Client: This site on an HNH endonuclease domain mixes acidic and basic side chains with a small-residue loop that exposes its backbone. How does a nanobody complement such a surface?

The target sequence is MARPSGPKTRNSGQWSESKFNSFIRNQLRGATRKWGPISQVKKEANISRGNYKCAGCGEIVPPTIKVGRKRMNNVFVDHIEPIVDPKVGFTSFDDYIDRMFCEKDNLQLLCGPCHDVKSMQERQTAKERRQGEKDGS

The starting nanobody is QVQLVESGGGLVQSGDSLRLSCTASGRIFKRLSFGWYRQAPGKRRELVADIYNIGLTNYADSVKGRFTISRDNTKDTVYLQMNSLKPEDTAVYYCNAERVALREQYWGKGTQVTVSS

The two are predicted to dock like this:
């Protein structure tokens, strides 16, 4: 978002390289919905009907919760080492694909609150990296 | 395969502090949750404290406020800081690690902590 785009050399001159990379990454993210290890981890975390064990806090949680008038998902399959390392940022599609389509050893089920905690930690680490890059340059 | 090595045990007096360390081999430290267990002679092994890979911690009631578990991902090490030690804390302390998605557990050989009155 904050990075300036380069010259528009892709998609008949309509897209920068950055825009093209974002397009490809979004398509790959969609494919994870069919990645078998994700389904397996969720199934294995289900200890009984409506009861999932969160790897982040150890609590048994329901798969959905009420938030106001809506029922929201409360279980998320999380990449323990995230798809993009927040200390480094995006490096290559090879690394991105390898991290995204990982095996069960790098996957865990988290409840909503633990997923939020981890996401905030990762965002803070990425923010500090980007600030360090500006200050150190 | 993960190997766990505990250190830092010893003989101390009531009221003293000790810090236990547990170093994990292998490149999967970040994928592990850790726990410290203890076993006194003639007693069952009991959980003292655990720490999840996202950093959340839990403590047995008997040690709350006195013991602190922490992890250092750069040194592949988990610590148990034990303050205000009591004779009742005398036990062999074991490090435990779990690979959450695989449900595999690993145990160290233990380190003796002895607290004299």
């Amino acid at each position: 978002m904050a990075r300036p785009s380069g010259p528009k050399t892709r998609n008949s001159g309509q897209w920068s390289e950055s825009k093209f990379n974002s397009f490809i990454r979004n398509q790959l993210r969609g494919a994870t919905r069919k990645w078998g290890p994700i389904s397996q981890v969720k199934k294995e975390a289900n200890i009984s009907r409506g009861n999932y064990k969160c790897a982040g806090c150890g609590e048994i949680v329901p798969p959905t919760i009420k938030v106001g008038r809506k029922r929201m998902n409360n279980v998320f399959v999380d990449h323990i080492e995230p798809i993009v390392d927040p200390k480094v940022g995006f490096t290559s599609f090879d690394d991105y694909i390898d991290r995204m389509f990982c095996e069960k050893d790098n996957l865990q089920l988290l409840c909503g609150p633990c997923h939020d905690v981890k996401s905030m930690q990762e965002r803070q680490t990425a923010k500090e990296r980007r600030q360090g890059e500006k200050d150190g340059s | 395969q993960v190997q766990l090595v505990e250190s830092g045990g010893g003989l101390v007096q009531s009221g003293d502090s000790l810090r236990l360390s547990c170093t994990a081999s292998g490149r999967i430290f970040k994928r592990l949750s850790f726990g410290w267990y203890r076993q006194a002679p003639g007693k069952r092994r009991e959980l003292v404290a655990d720490i999840y890979n996202i950093g959340l911690t839990n403590y047995a009631d008997s040690v709350k406020g006195r013991f602190t578990i922490s992890r250092d991902n750069t040194k592949d090490t988990v610590y148990l800081q034990m303050n205000s030690l009591k004779p009742e804390d005398t036990a062999v302390y074991y490090c435990n690690a779990e690979r959450v998605a695989l449900r595999e557990q690993y145990w160290g050989k233990g380190t003796q902590v002895t607290v004299s009155s």

Consultant: We can compare mutants, each against the template, meaning the best design so far. All structures and binding effects here come from computation, not measurement. Numbering runs sequentially along each chain, without an antibody scheme.

Client: What does Y52->N do in the binder's CDR2?

Consultant: It is predicted to be neutral, so the template stays. Y52 lies against the target's A55, G56, C57 and G58 stretch. Asparagine trades that packing for a hydrogen bond to the G56 backbone, apparently an even exchange, although binder V100 also leaves target A55.

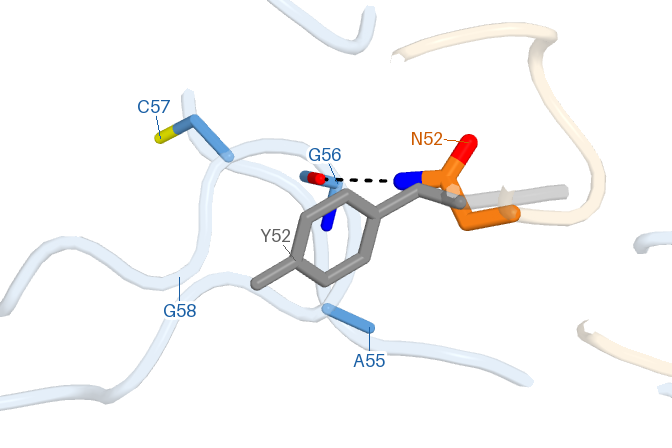
Y52->N beside target A55 to G58, with the old side chain gray, the new one orange and target residues blue. Throughout, dashed lines are the polar contacts of just the one model drawn; the description keeps to bonds found in a majority of the models.

Client: And Y52->F?

Consultant: Predicted binding is stronger, and this becomes the template. The ring still covers target G56, C57 and G58, though no longer A55. Tyrosine's hydroxyl may be costly to bury here, but no new contact explains the gain.

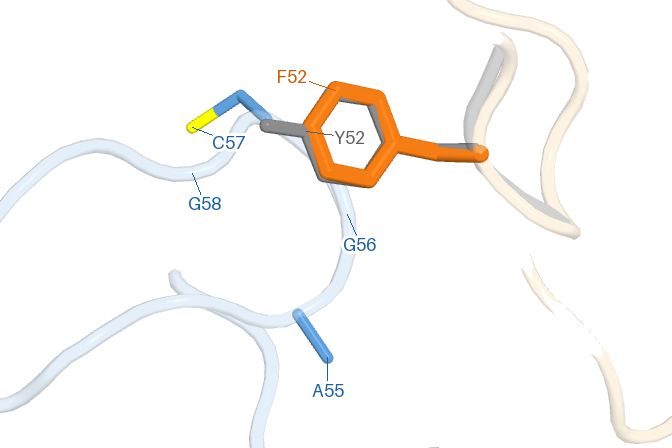
Y52->F against target A55, G56, C57 and G58.

Client: What about F52->Y, N53->F and L102->Q together?

Consultant: That mutant is much less likely to bind, by the model, which finds no reliable placement for it. Phenylalanine cannot make binder N53's hydrogen bond to target Q108, a possible cause. But the hydroxyl also returns at 52 and CDR3 changes near target K104, so blame is uncertain.

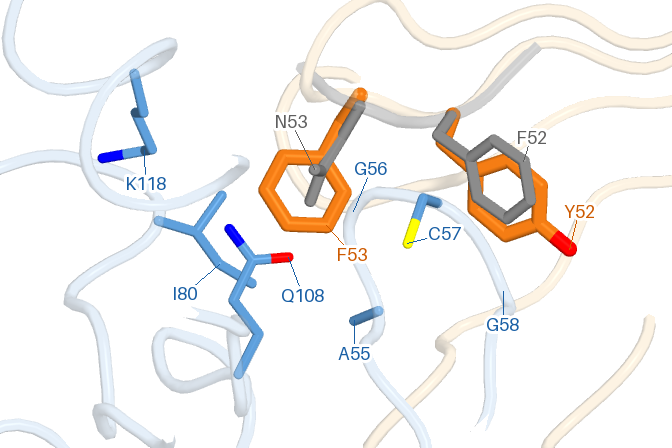
F52->Y and N53->F laid onto the template's pose, near target A55 to G58 and Q108.

Client: Suppose we combine R31->L in CDR1 with R99->H in CDR3.

Consultant: The pair is predicted to be strongly deleterious, with no trustworthy pose. In the template, R31 forms salt bridges with target E81 and D105, and R99 also pairs with D105. Leucine and a mostly uncharged histidine probably leave that acidic patch poorly matched.

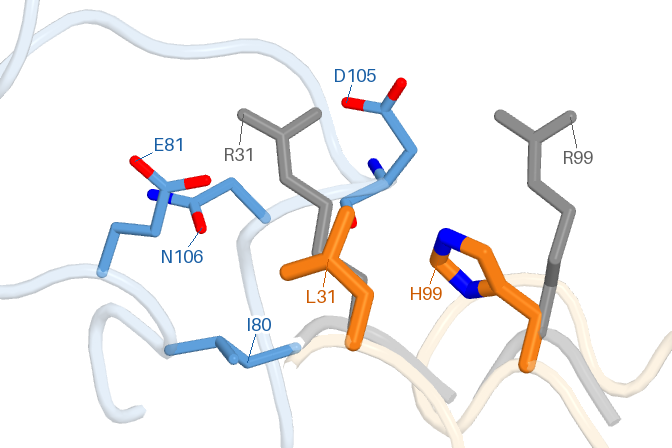
R31->L and R99->H near target I80, E81, D105 and N106.

Client: How does R99->Y fare with L102->R?

Consultant: Predicted binding is far weaker, and again the complex cannot be placed confidently. The salt bridge from 99 to target D105 is given up, while a positive charge replaces a leucine that grazed target K104. Repulsion is plausible, but neither substitution is isolated.

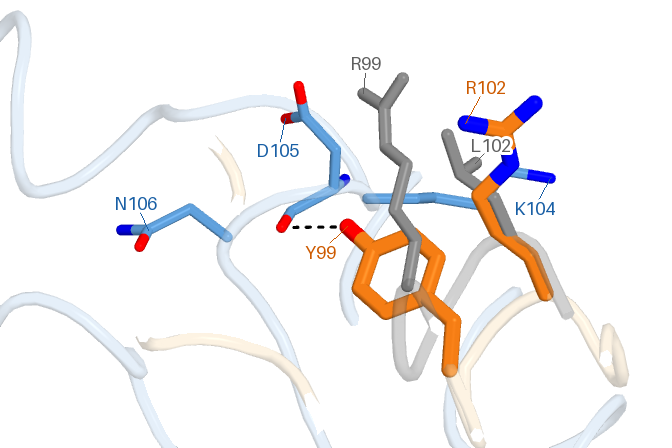
R99->Y and L102->R near target K104, D105 and N106.

Client: What happens with I28->G in CDR1 and A101->S in CDR3?

Consultant: This is computed to be favorable, and both enter the template. I28 only brushed target D105, and glycine makes no lasting contact. Serine keeps alanine's packing on target K104 and adds a hydrogen bond to the L107 backbone. Binder R31 gains a hydrogen bond to target N106, while R99 loses its salt bridge, which suggests that bridge is dispensable. The substitutions share the credit.

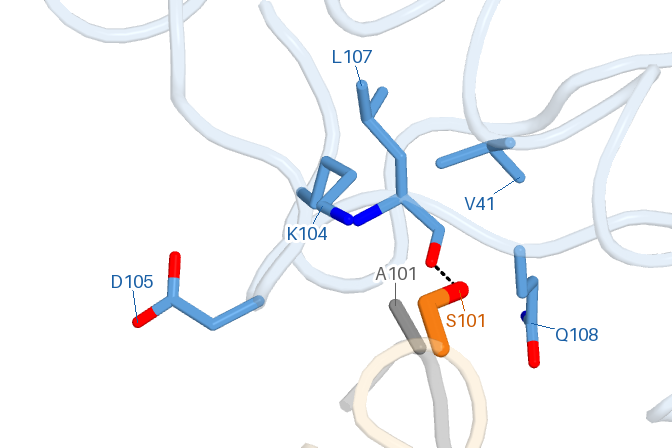
A101->S among target V41, K104, D105, L107 and Q108.

Client: And N58->K in CDR2?

Consultant: The mutant is expected to be a stronger binder, so K58 joins the template. Asparagine hardly reaches target C57. The longer, positive lysine hydrogen-bonds to that residue's backbone and forms a salt bridge with target E59, which likely accounts for the gain.

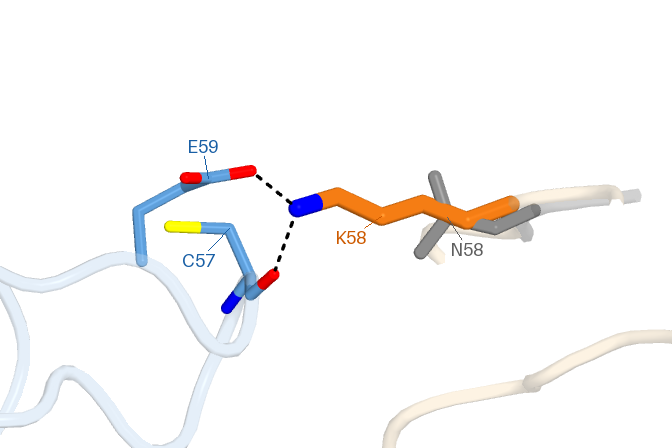
N58->K beside target C57 and E59.

Client: What does R31->Y do by itself?

Consultant: It is computed to be unfavorable, and R31 stays. Tyrosine still packs against target I80, E81 and N106 and hydrogen-bonds to E81, but arginine's salt bridges to E81 and D105 disappear. Binder K30 now pairs with E81, and S101 bonds to the target's K104 backbone, seemingly too little compensation in this setting.

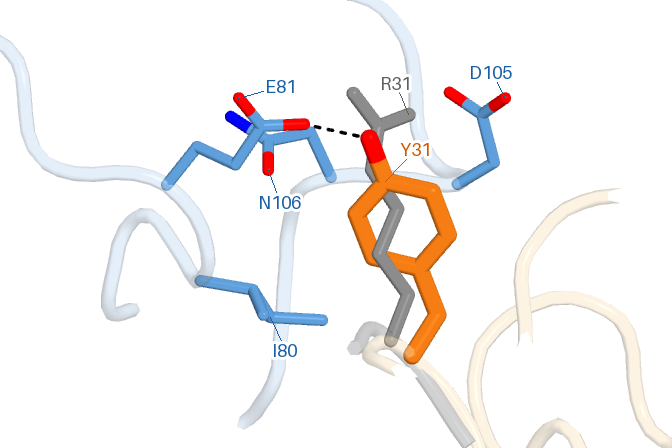
R31->Y with target I80, E81, D105 and N106.

Client: What about R31->H with K58->N?

Consultant: Predicted binding drops sharply. Histidine touches target I80 and hydrogen-bonds to E81, N106 and the D105 backbone, but forms no salt bridge. N58 gives up lysine's hold on target C57 and E59. Losing charge pairs at both places probably outweighs the new hydrogen bonds.

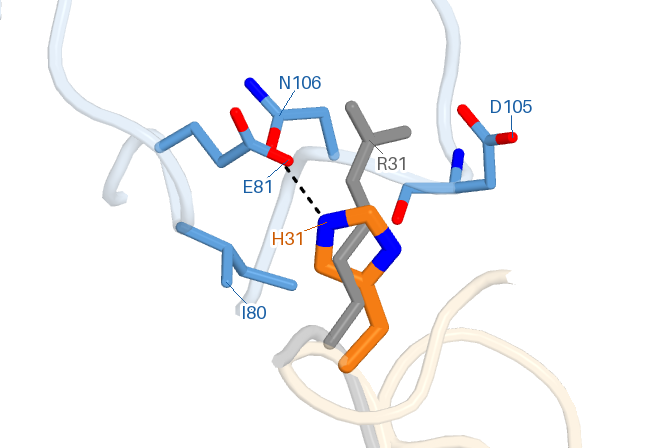
R31->H with target I80, E81, D105 and N106.

Client: Take I54->M, L56->H and R99->Y.

Consultant: Together they are predicted to be neutral, leaving the template unchanged. Methionine keeps isoleucine's packing on target G56, C114 and K118 and adds V117, but the backbone hydrogen bond to Q121 goes. Histidine stays on target C57 and bonds to the G56 backbone. Y99 rests on target D105, where R99 had no stable contact, while binder S101 loses its bond to target L107. Gains and losses may cancel.

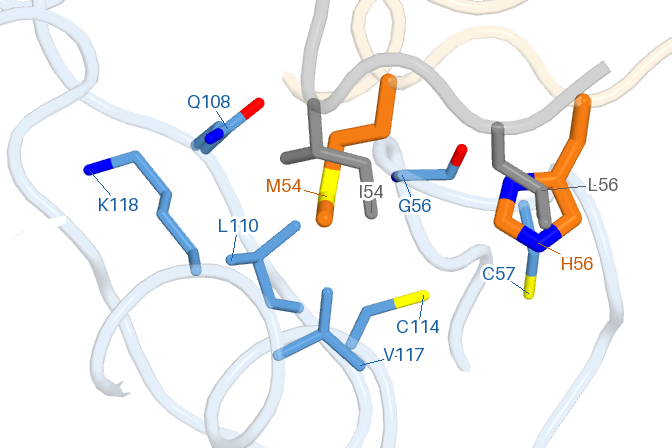
I54->M and L56->H near target G56, C57, C114, V117 and K118.

Client: And R27->K, R31->L and K58->F?

Consultant: By the model, this mutant is far less likely to bind, and its position is unresolved. Binder R27 has no persistent contact to lose. The likelier problem is that hydrophobic side chains replace the positive partners of target E81, D105 and E59.

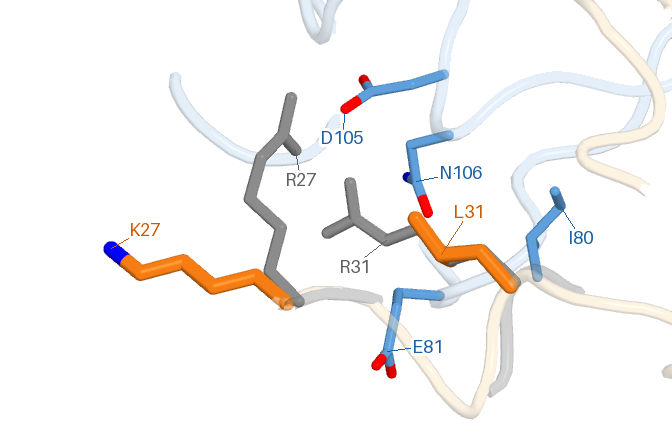
R31->L and R27->K near target I80, E81, D105 and N106.

Client: What comes of R31->Y, N53->T and R99->L?

Consultant: The combination is predicted to be beneficial and becomes the template. Y31 packs on target I80, E81, D105 and N106, with a hydrogen bond to E81. T53 preserves the bond to target Q108, and L99 just grazes D105. Binder K30 pairs with target E81, binder E98 pairs with target K53, and binder I54 reaches target V117, though S101 loses its L107 bond.

Since R31->Y alone is computed to be unfavorable, the other substitutions seem to offset it or change its fit. Their shares cannot be separated.

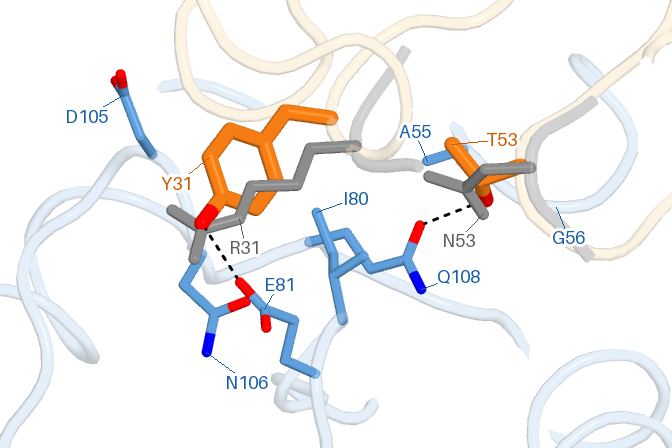
R31->Y and N53->T with target I80, E81, D105, N106 and Q108.

Client: How about Y31->F, I54->G and L56->M?

Consultant: Expect a much weaker binder. Phenylalanine retains most of the packing but cannot hydrogen-bond to target E81. Glycine abandons target G56 and the helix bearing C114, V117, K118 and Q121, while methionine still touches C57. Emptying that hydrophobic contact and removing the hydroxyl could both matter.

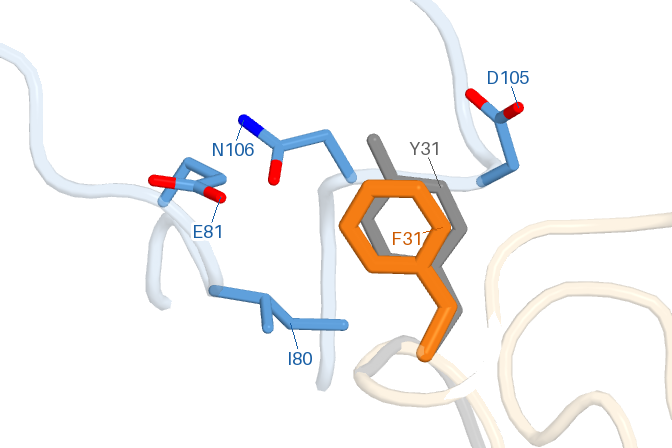
Y31->F with target I80, E81, D105 and N106.

Client: And Y31->T, T53->N and L56->N?

Consultant: These are computed to be highly unfavorable. Of tyrosine's partners, the short threonine reaches only target I80. Binder K30 loses target E81 and sits near the like-charged target K87. N53 still bonds to target Q108, and N56 swaps packing on C57 for a bond to the G56 backbone. The disruption around CDR1 looks the likeliest cause.

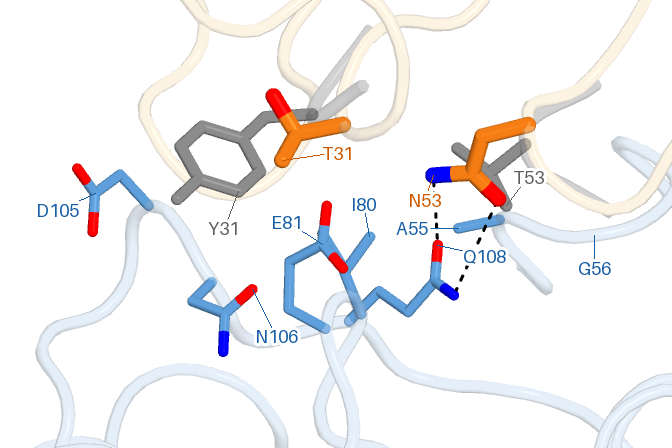
Y31->T and T53->N with target I80, E81, D105, N106 and Q108.

Client: What if we introduce Y31->D and S101->E?

Consultant: Predicted binding is far weaker, and the nanobody adopts a different pose. Both new carboxylates pair with target R29, leaving the contacts around E81 and D105. That acidic patch presumably repels them.

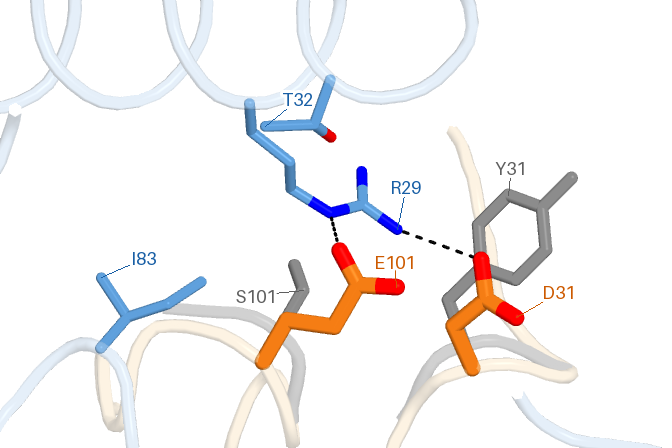
S101->E and Y31->D, with the old binder laid onto the new pose, near target R29, T32 and I83.

Client: What about K58->Y, S101->D and L102->K?

Consultant: The set is predicted to be severely deleterious, with no dependable pose. Tyrosine forfeits the salt bridge to target E59. Judging from the template, aspartate would sit beside target D105 and lysine beside target K104, so like charges could clash at either spot.

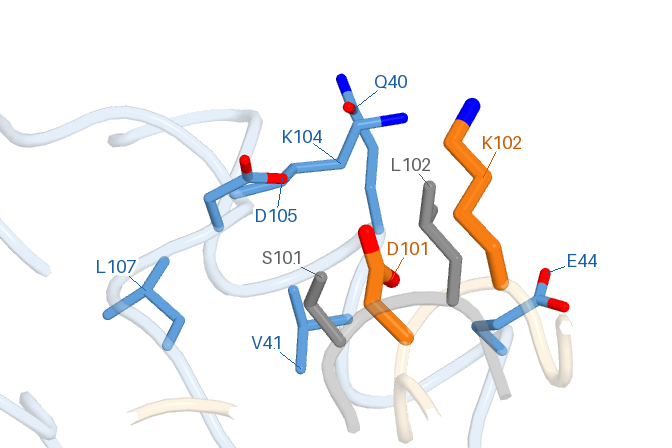
S101->D and L102->K laid onto the template's pose, near target E44, K104, D105 and L107.

Client: And Y31->R, L56->I and S101->A?

Consultant: This is expected to be a far weaker binder, even though arginine restores salt bridges to target E81 and D105. Isoleucine only skims target G56, C57 and C114, where leucine packed on C57, and alanine keeps D105 but loses K104. Binder E98 and R103 also let go of target K53, and R103 leaves I47. A loosened CDR3 may be responsible, but the contacts do not show which substitution causes it.

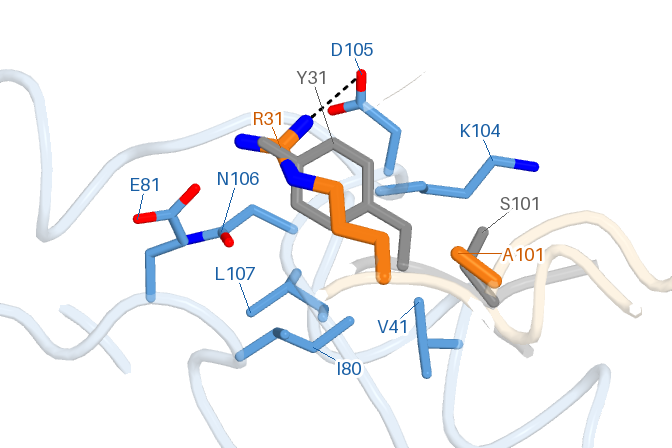
Y31->R and S101->A with target I80, E81, K104, D105 and N106.

Client: Which design is best overall?

Consultant: The one carrying I28->G, R31->Y, Y52->F, N53->T, N58->K, R99->L and A101->S. Its predicted binding is far stronger than the starting nanobody's, and its modelled interface is confident.

Its sequence is QVQLVESGGGLVQSGDSLRLSCTASGRGFKYLSFGWYRQAPGKRRELVADIFTIGLTKYADSVKGRFTISRDNTKDTVYLQMNSLKPEDTAVYYCNAELVSLREQYWGKGTQVTVSS

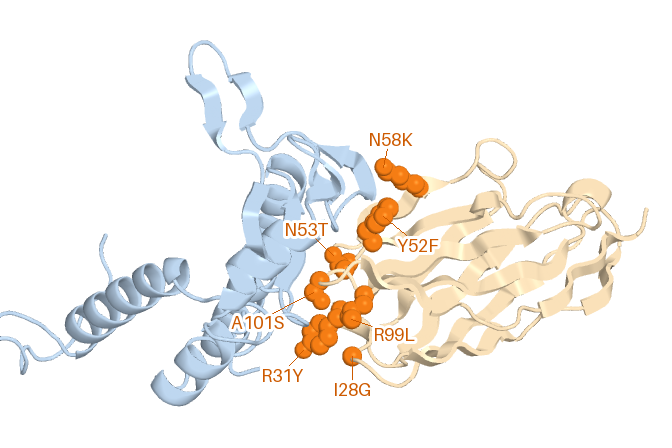
The final complex, with the target pale blue, the binder pale orange and side chains that differ from the start as orange spheres.

Client: So what does this target want from a binder?

Consultant: The predictions favor positive partners for its acids: binder R27 at target D105, K30 at E81 and K58 at E59. Binder position 31 suits a large hydrogen-bond donor, arginine or tyrosine depending on the accompanying residues.

In CDR2, they favor phenylalanine at 52 over the target's G56 to G58 stretch, a small polar residue at 53 for target Q108, and a sizeable hydrophobic residue at 54 against the target's helix. In CDR3, the best design has serine at 101 and leucine at 102 beside target K104, with E98 and R103 holding target K53. Position 99 needs no charge.

The predictions argue against acids at binder 31 or 101, positive charge at 102, small or purely hydrophobic residues at 31, glycine at 54 and removing K58. Most of these warnings come from combined substitutions, so they are less certain than the individually computed gains from F52 and K58.